Designing a nanobody against phosphonoacetate hydrolase

The target is phosphonoacetate hydrolase, or possibly one domain of it: MDTKDSNGNILEDGDNVHVTKDLKIKGMSKTLKRGNVIKNIRLTTNPQEVECRVGKAQIVLKTRFLKKS

The starting nanobody, numbered sequentially rather than by an antibody scheme, is: EVQLVESGGGLVQPGGSLRLSCAASGFTVSTYDVGWFRQAPGQEREFVALISRGTGNTDYSDSARGRFTISRDNAKNTVYLQMNSLKPEDTGVYFCAADRNSATLNAEFFDYWGQGTQVTVSS

In silico complex, binder last:
């Protein structure tokens, strides 16, 4: 099953994405601002999410809040 | 069917305490991130507290830290919010929310919501 961004574009390992709204990250004081780019994503077994690196943390974000950069 | 049912809200004087309950059905509460959000009239839903799936690690808003405690009772499949030292600014509708895999504290990331329970703190 294909993993797709919020616009239906196919996502693959290594793609860059940007967030479509401000996101408050659990366990951190950091907020990802709308438009922030996240590089080198990793797909998971769940097509509605991707694994991302934010700072030193590895987190899982829902694709409905991401756009392929 | 996933359901969340809040209870325990009410009218309380400043300095008082309330314990809110969020009874879950249709899923095992410890396998979801479960949080409490609140909404005052004319405002967006505001994060209050979260208990993480599995580990049970907790997160609190600045306004809640030190006064509120989130906890989980797996045997009853229920999450609680113990609210102490209540203030008028805590007034609002309190919602229980759950998500299988949330990395964020944003309300819009949570897939499941209860109906809300009113908390009113008034002198």
């Amino acid at each position: 099953m294909d993993t797709k961004d919020s616009n239906g574009n196919i996502l693959e390992d290594g793609d860059n994405v940007h967030v479509t709204k401000d996101l408050k990250i659990k366990g951190m004081s950091k907020t990802l601002k709308r438009g922030n780019v996240i590089k080198n994503i990793r797909l998971t077994t769940n097509p509605q999410e991707v694994e991302c690196r934010v700072g030193k943390a590895q987190i899982v974000l829902k694709t409905r809040f991401l756009k392929k950069s | 069917e996933v359901q969340l049912v809040e209870s325990g809200g009410g009218l309380v004087q400043p300095g008082g305490s309330l314990r809110l309950s969020c009874a879950a059905s249709g899923f095992t509460v410890s396998t979801y991130d479960v949080g409490w959000f609140r909404q005052a009239p004319g405002q967006e839903r505001e994060f209050v507290a979260l208990i993480s799936r599995g580990t049970g690690n907790t997160d609190y808003s600045d306004s809640a830290r030190g006064r509120f405690t989130i906890s989980r009772d797996n045997a009853k499949n229920t999450v609680y919010l113990q609210m102490n030292s209540l203030k008028p600014e805590d007034t609002g509708v309190y919602f229980c929310a759950a998500d299988r895999n949330s990395a964020t504290l944003n309300a819009e990331f949570f897939d499941y919501w209860g109906q809300g329970t009113q908390v009113t703190v008034s002198s």

All structures and effects on binding here are a prediction model's estimates, not measurements.

Is a candidate with D33Y in CDR1 and N106H and F109Y in CDR3 predicted to bind better, worse or the same as the starting design? That design is our first parent, meaning the best so far, and it has no reliable placement on the target from which to read contacts. The answer is worse. The candidate cannot be placed either, so the cause is unclear.

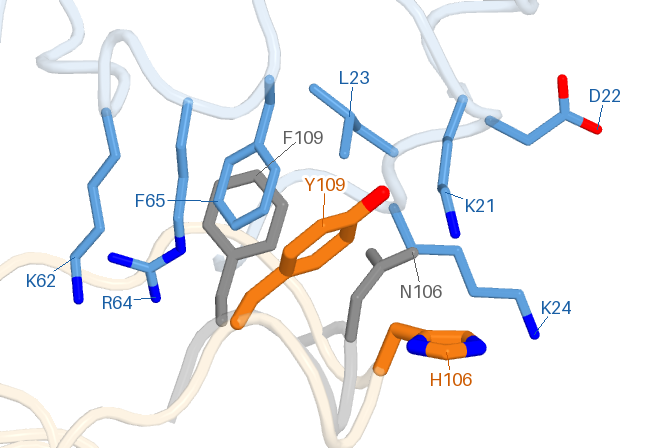
Binder changes F109Y and N106H near target K21, L23, K62 and F65, with old side chains gray, new ones orange and target residues blue. The close-ups each come from a single predicted structure, whose polar contacts are dashed; only those that persist from model to model count as bonds in the text.

Would S52L in CDR2 together with N106F bind better or worse than the parent? Worse, by prediction. Two polar side chains become hydrophobic, but no dependable binding position emerges to explain the result.

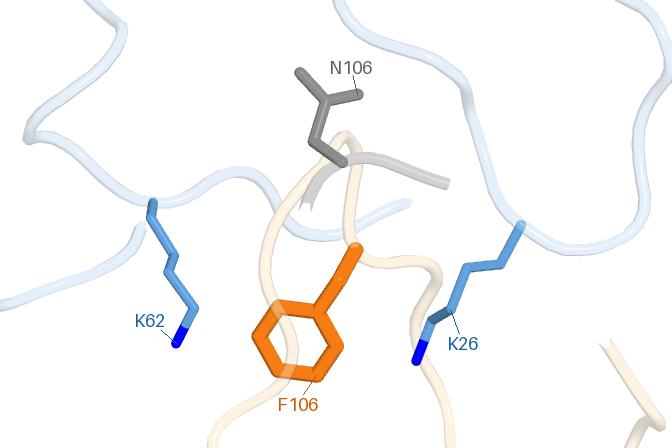
N106F near target K26 and K62, with the old binder laid onto the new pose.

Would D33M with S102Y in CDR3 strengthen the binder's grip? No, the predicted grip weakens. There is still no trustworthy interface to inspect, and the starting design remains the parent.

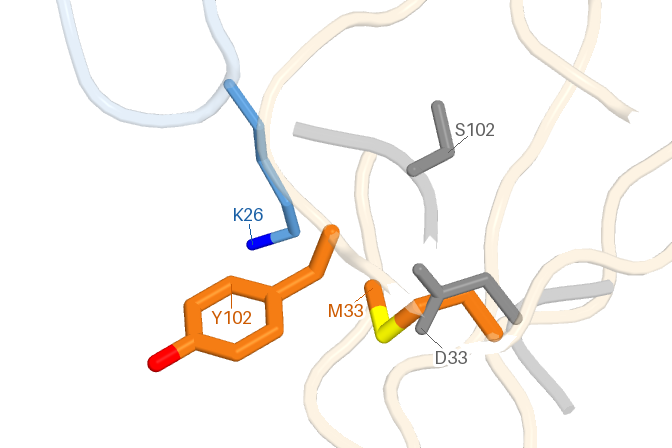
D33M and S102Y with target K26.

How does a candidate with S102A, E108H and F109Y, all in CDR3, compare with the parent? It is predicted to bind far better, and it settles into a definite position. The backbone of binder A102 hydrogen-bonds to target K26. Binder H108 rests against target K21 and F65 and bonds to the backbone of D22. Binder Y109 lies against target L61, K62 and F65, and hydrogen-bonds with K62 through both its backbone and its hydroxyl. Rings that can also hydrogen-bond plausibly suit this mix of nonpolar surface and exposed backbone, though no single change can take the credit. All three carry forward.

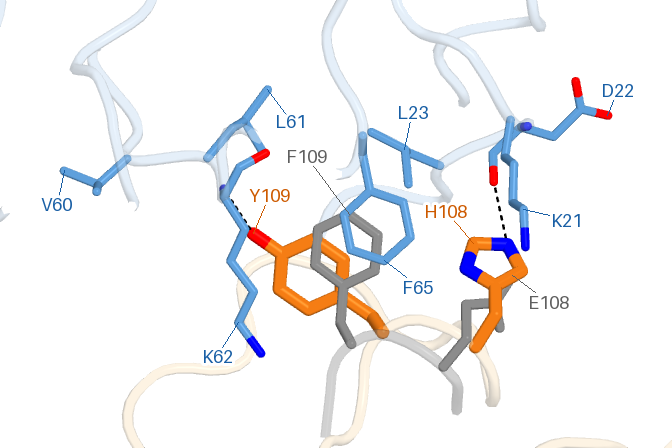
F109Y and E108H among target K21, D22, L61, K62 and F65.

In CDR2, binder S52 only grazes target K26, and binder N57 has no lasting contact. Would S52N with N57T bind better or worse? Better, the model says, and both join the parent. N52 hydrogen-bonds to target K26, while T57 still has no regular partner and binder N106 stops packing against target K24. The longer reach of the amide may explain the gain, but the changes are not tested separately.

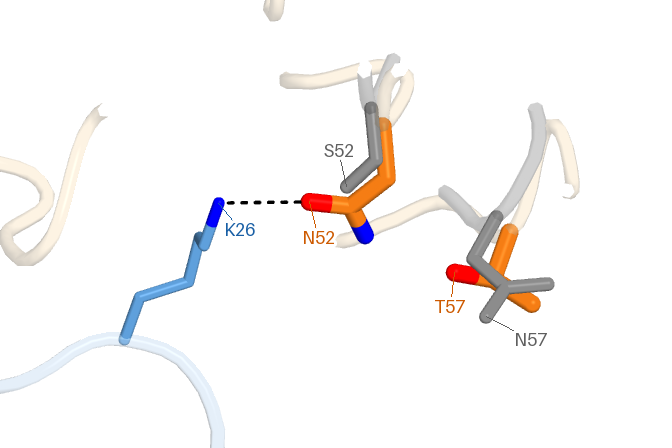
S52N and N57T with target K26.

Binder D33 forms a salt bridge with target K26, and binder A103 pairs with that lysine backbone to backbone. Would D33Y and A103R tighten the grip? No, predicted binding is far weaker, and the binder's position becomes uncertain. Removing a negative charge and adding a positive one beside a lysine is a likely cause.

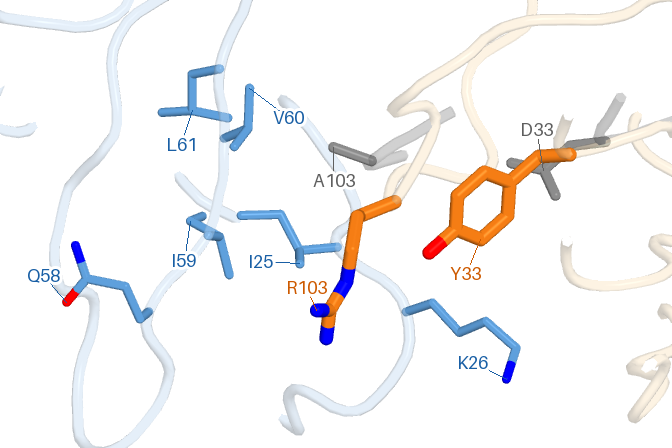
A103R and D33Y near target I25, K26 and I59.

Binder Y109 lies against target K62 and F65 and hydrogen-bonds with K62. Is Y109L better, worse or the same for binding? It is predicted to be far worse, with no reliable placement. Leucine is hydrophobic but has neither the flat ring nor the hydroxyl, which suggests that greasiness alone is not enough here.

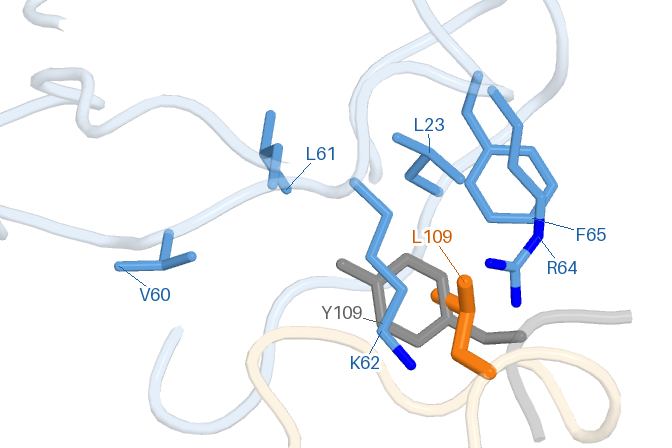
Y109L near target L23, K62 and F65.

Binder N106 touches target L23 and hydrogen-bonds to the backbone of target K24. Would N106F bind better or worse than the parent? Far worse in the prediction, which no longer settles on a complex. Phenylalanine might seem a good neighbor for a leucine, but its side chain cannot make the hydrogen bond and may be too bulky.

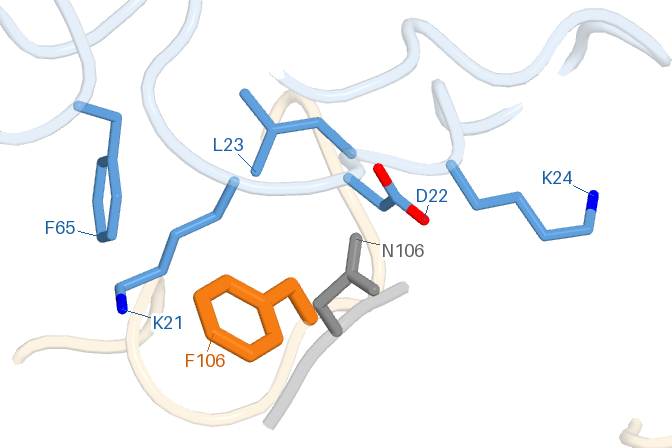
N106F beside target D22, L23 and K24.

Would Y109F, at the tyrosine that meets target K62 and F65, strengthen the hold? No, the modelled hold is far weaker and the placement becomes unreliable. Only the hydroxyl is removed, so its bond to the backbone of target K62, or its polarity more generally, probably matters a great deal.

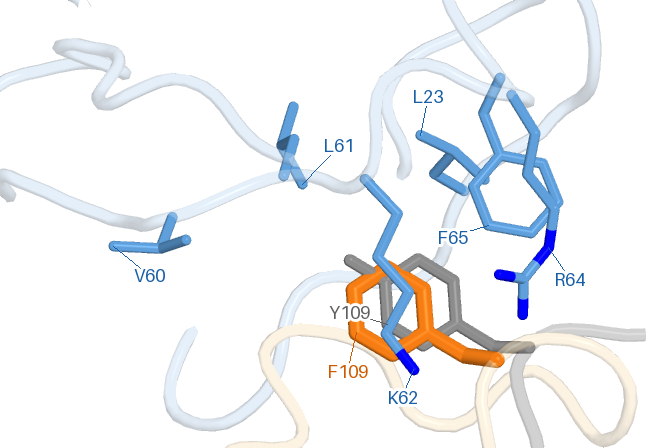
Y109F near target L61, K62 and F65.

Binder D33 pairs with target K26, binder N101 brushes target V60, and binder Y109 holds target K62 and F65. Where do D33Y, N101Y and Y109M leave predicted binding? Far worse, with no clear binding position. Losing the salt bridge and the tyrosine's contacts could account for it, and the role of N101Y is unknown.

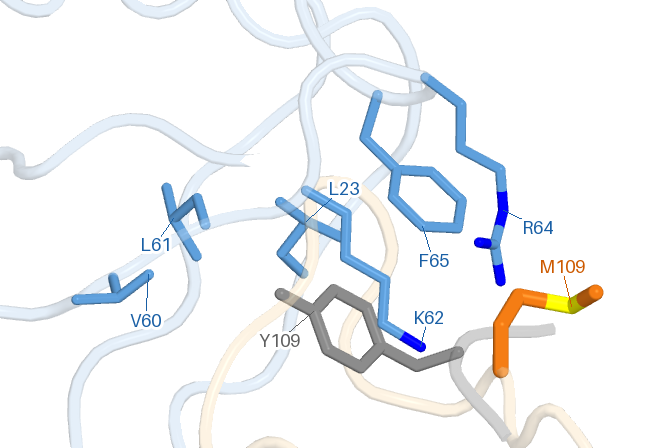
Y109M near target K62 and F65, with the candidate laid onto the parent's pose.

Binder L105 shares a backbone hydrogen bond with target K24 and leans on K24 and K26. Binder D111 forms salt bridges with target K62 and R64, and binder Y109 also holds K62. Would L105V, Y109N and D111A bind better or worse? The prediction is far worse, without a dependable complex. Shorter side chains probably give up both packing and charge pairing.

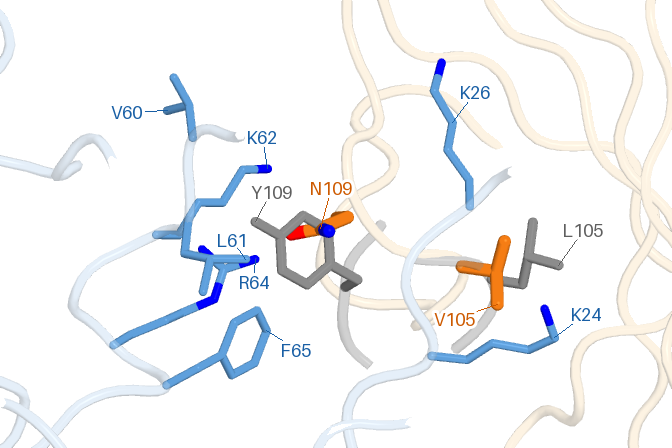
Y109N and L105V with target K24, K26, K62 and F65.

Would Y109Q improve on the tyrosine's grip on target K62 and F65? No, predicted binding weakens, although the binder stays in place. Q109 still touches both residues and keeps the hydrogen bond from its own backbone, but loses the one to the backbone of target K62. Elsewhere, binder N106 gains a bond to the backbone of target D22, binder H108 trades packing for a hydrogen bond with target K21, and binder T104 slips off target K24. Since glutamine costs less than leucine or phenylalanine, the hydroxyl's bond cannot be the whole story. A polar tip may simply be better tolerated here.

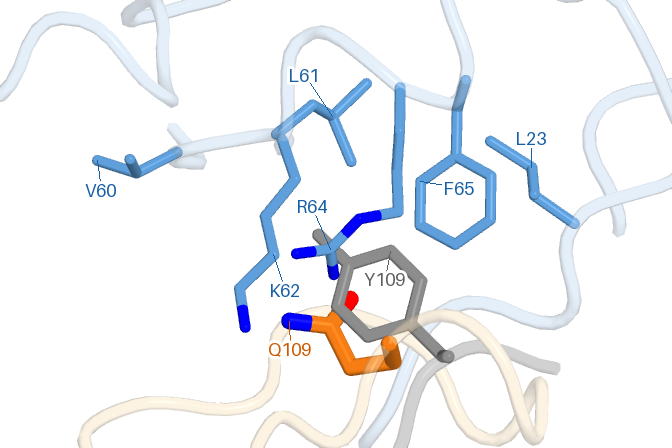
Y109Q near target K62, R64 and F65.

Binder T104 sits against target L23 and K24. Is T104A better, worse or the same as the parent? It is predicted to bind far better, and it carries forward. A104 touches only target L23, and binder L105 also stops packing against target K24. These lost contacts do not explain the gain, though a small, unbranched residue may let the loop seat more comfortably.

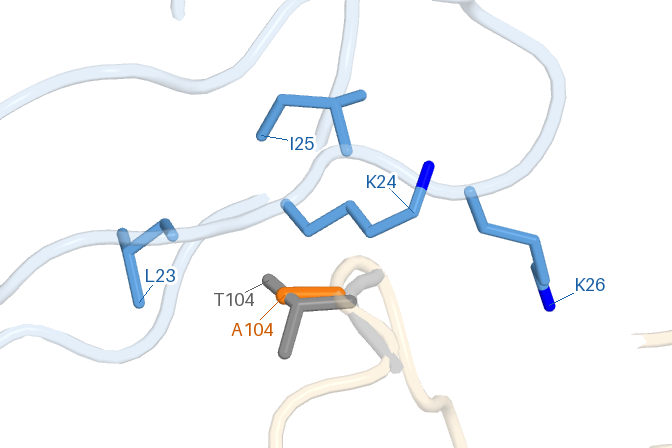
T104A beside target L23, K24, I25 and K26.

Binder D99 forms a salt bridge with target K62, while binder Y109 now contacts target L23, K62, R64 and F65. Would D99S with Y109P bind better or worse? Far worse, according to the model, which cannot place it reliably. Serine has no charge, and proline has neither a hydroxyl nor a backbone NH, so both may loosen the hold on target K62.

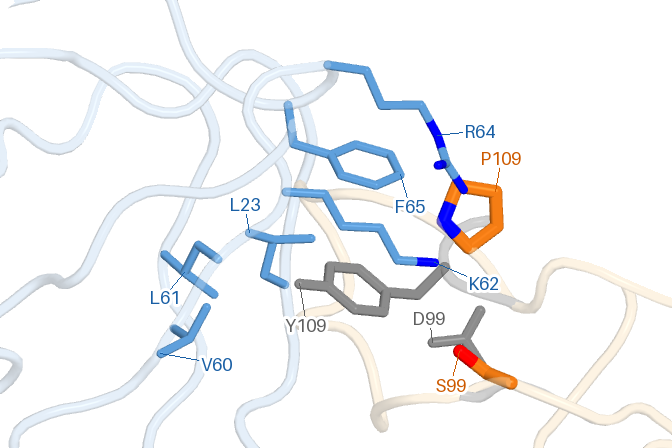
Y109P and D99S near target K62, R64 and F65, with the candidate laid onto the parent's pose.

Binder D99 and D111 both pair with target K62, D111 also reaches target R64, and binder N106 meets target L23 and K24. Would D99M, N106D and D111P strengthen the grip? No, it is expected to be far weaker, and no clear position remains. Stripping both acids from this basic patch is a plausible reason, though the new aspartate or a kink from proline could contribute.

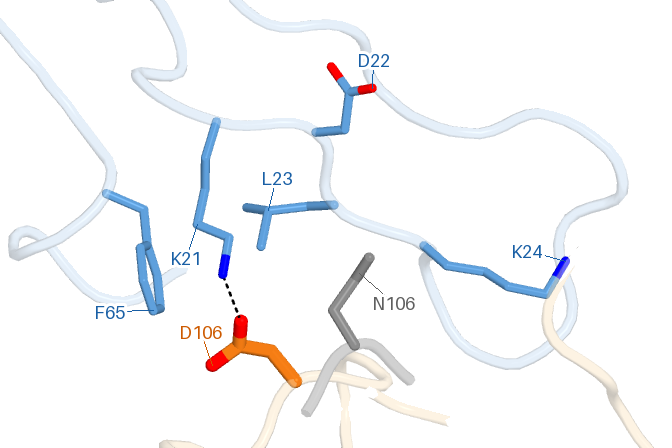
N106D beside target D22, L23 and K24.

Binder D33 pairs with target K26, binder D59 in CDR2 skims target G27, and binder N106 bonds to the backbone of target K24. How does a candidate with D33Y, D59I and N106R compare? Predicted binding is far worse and the placement is uncertain. Every change makes the binder more positive, which probably suits this lysine-rich surface poorly.

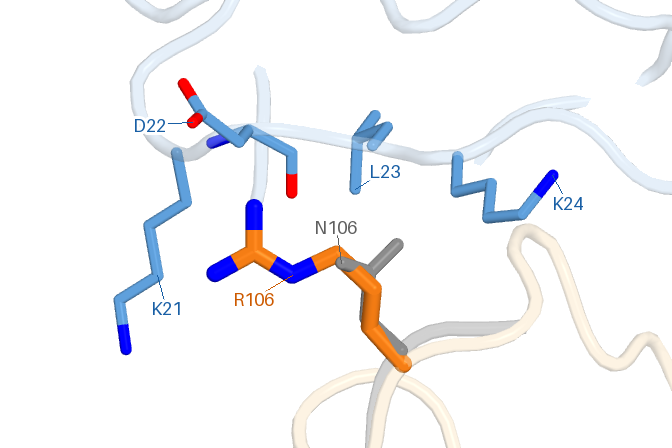
N106R near target K21, D22, L23 and K24, with the candidate laid onto the parent's pose.

Binder D99 has its salt bridge to target K62, and binder N101 lightly touches target E49 and V60. Would D99Q with N101V bind better or worse? Worse, by prediction, though the complex holds together. Q99 hydrogen-bonds to target K62, and V101 finds no consistent partner. A neutral hydrogen bond seems only a partial substitute for a charge pair, but the valine may share the blame.

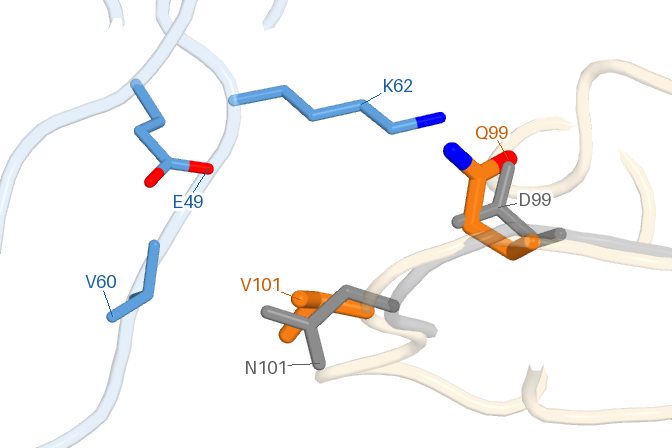
D99Q and N101V with target E49, V60 and K62.

The backbone of binder A102 bonds to target K26, and binder N106 sits by target L23 and K24. Would A102Y and N106R give a firmer hold? No, the computed hold is far weaker, with no settled position. The larger side chains may crowd the loop, and arginine brings positive charge close to the target's lysines.

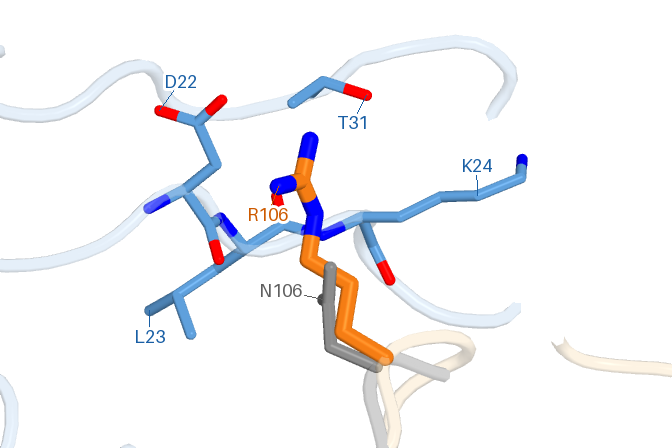
N106R near target D22, L23, K24 and T31, with the candidate laid onto the parent's pose.

Binder N52 and A103 both hydrogen-bond with target K26, and binder N106 with target K24. Is a candidate with N52E, A103E and N106Q better, worse or the same? It is predicted to bind far worse, although it stays docked. E52 touches target K26 without a hydrogen bond or salt bridge. E103 keeps its backbone bond and adds contact with target I59, while Q106 touches target L23 and bonds to the backbones of D22 and K24. The lost bond at position 52 may matter, but the contacts do not explain so large a drop.

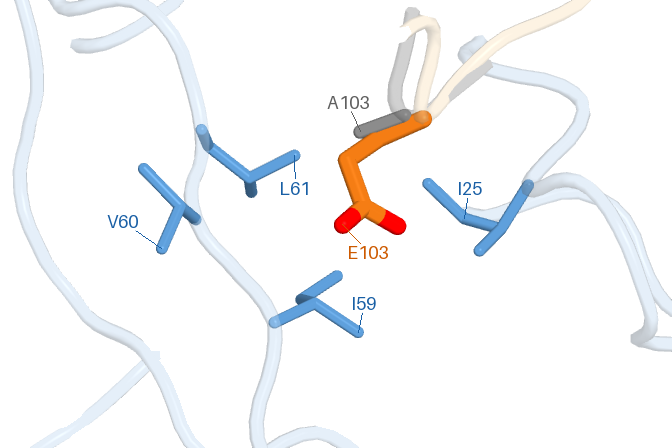
A103E near target I25, I59, V60 and L61.

The best design overall, predicted to bind far better than the start, carries S52N, N57T, S102A, T104A, E108H and F109Y: EVQLVESGGGLVQPGGSLRLSCAASGFTVSTYDVGWFRQAPGQEREFVALINRGTGTTDYSDSARGRFTISRDNAKNTVYLQMNSLKPEDTGVYFCAADRNAAALNAHYFDYWGQGTQVTVSS

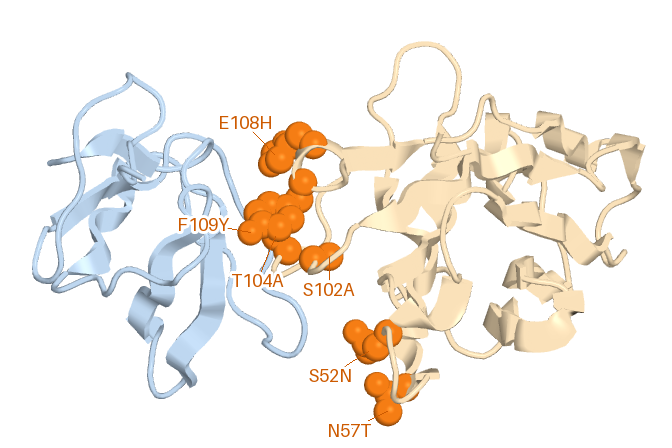
The whole final complex, with the target pale blue, the binder pale orange and side chains that differ from the start as orange spheres.

The predictions favor a binder that meets this target's basic residues with well-placed acids and amides. Target K26 takes a salt bridge from binder D33, a hydrogen bond from N52 and packing from L50 and L105, despite the like charge of binder R53 nearby. Target K62 pairs with binder D99 and D111, and the latter also reaches target R64.

CDR3 carries most of the modelled interface. Binder A102, A103 and L105 use their backbones to bond with target K24 and K26, and small side chains appear to suit binder positions 102 to 104, although only T104A is tested alone. The predictions also favor a compact amide at 106, histidine at 108 against target K21 and F65, and especially tyrosine at 109, which combines packing with a hydrogen bond to the target's backbone.

They disfavor replacing that tyrosine, even with phenylalanine, or putting a bulky residue at 106. Every candidate that removes binder D33, D99 or D111 also fares worse, though always alongside other changes. Extra acids or extra contacts are no guarantee of better predicted binding, and one of the large gains comes from making a side chain smaller.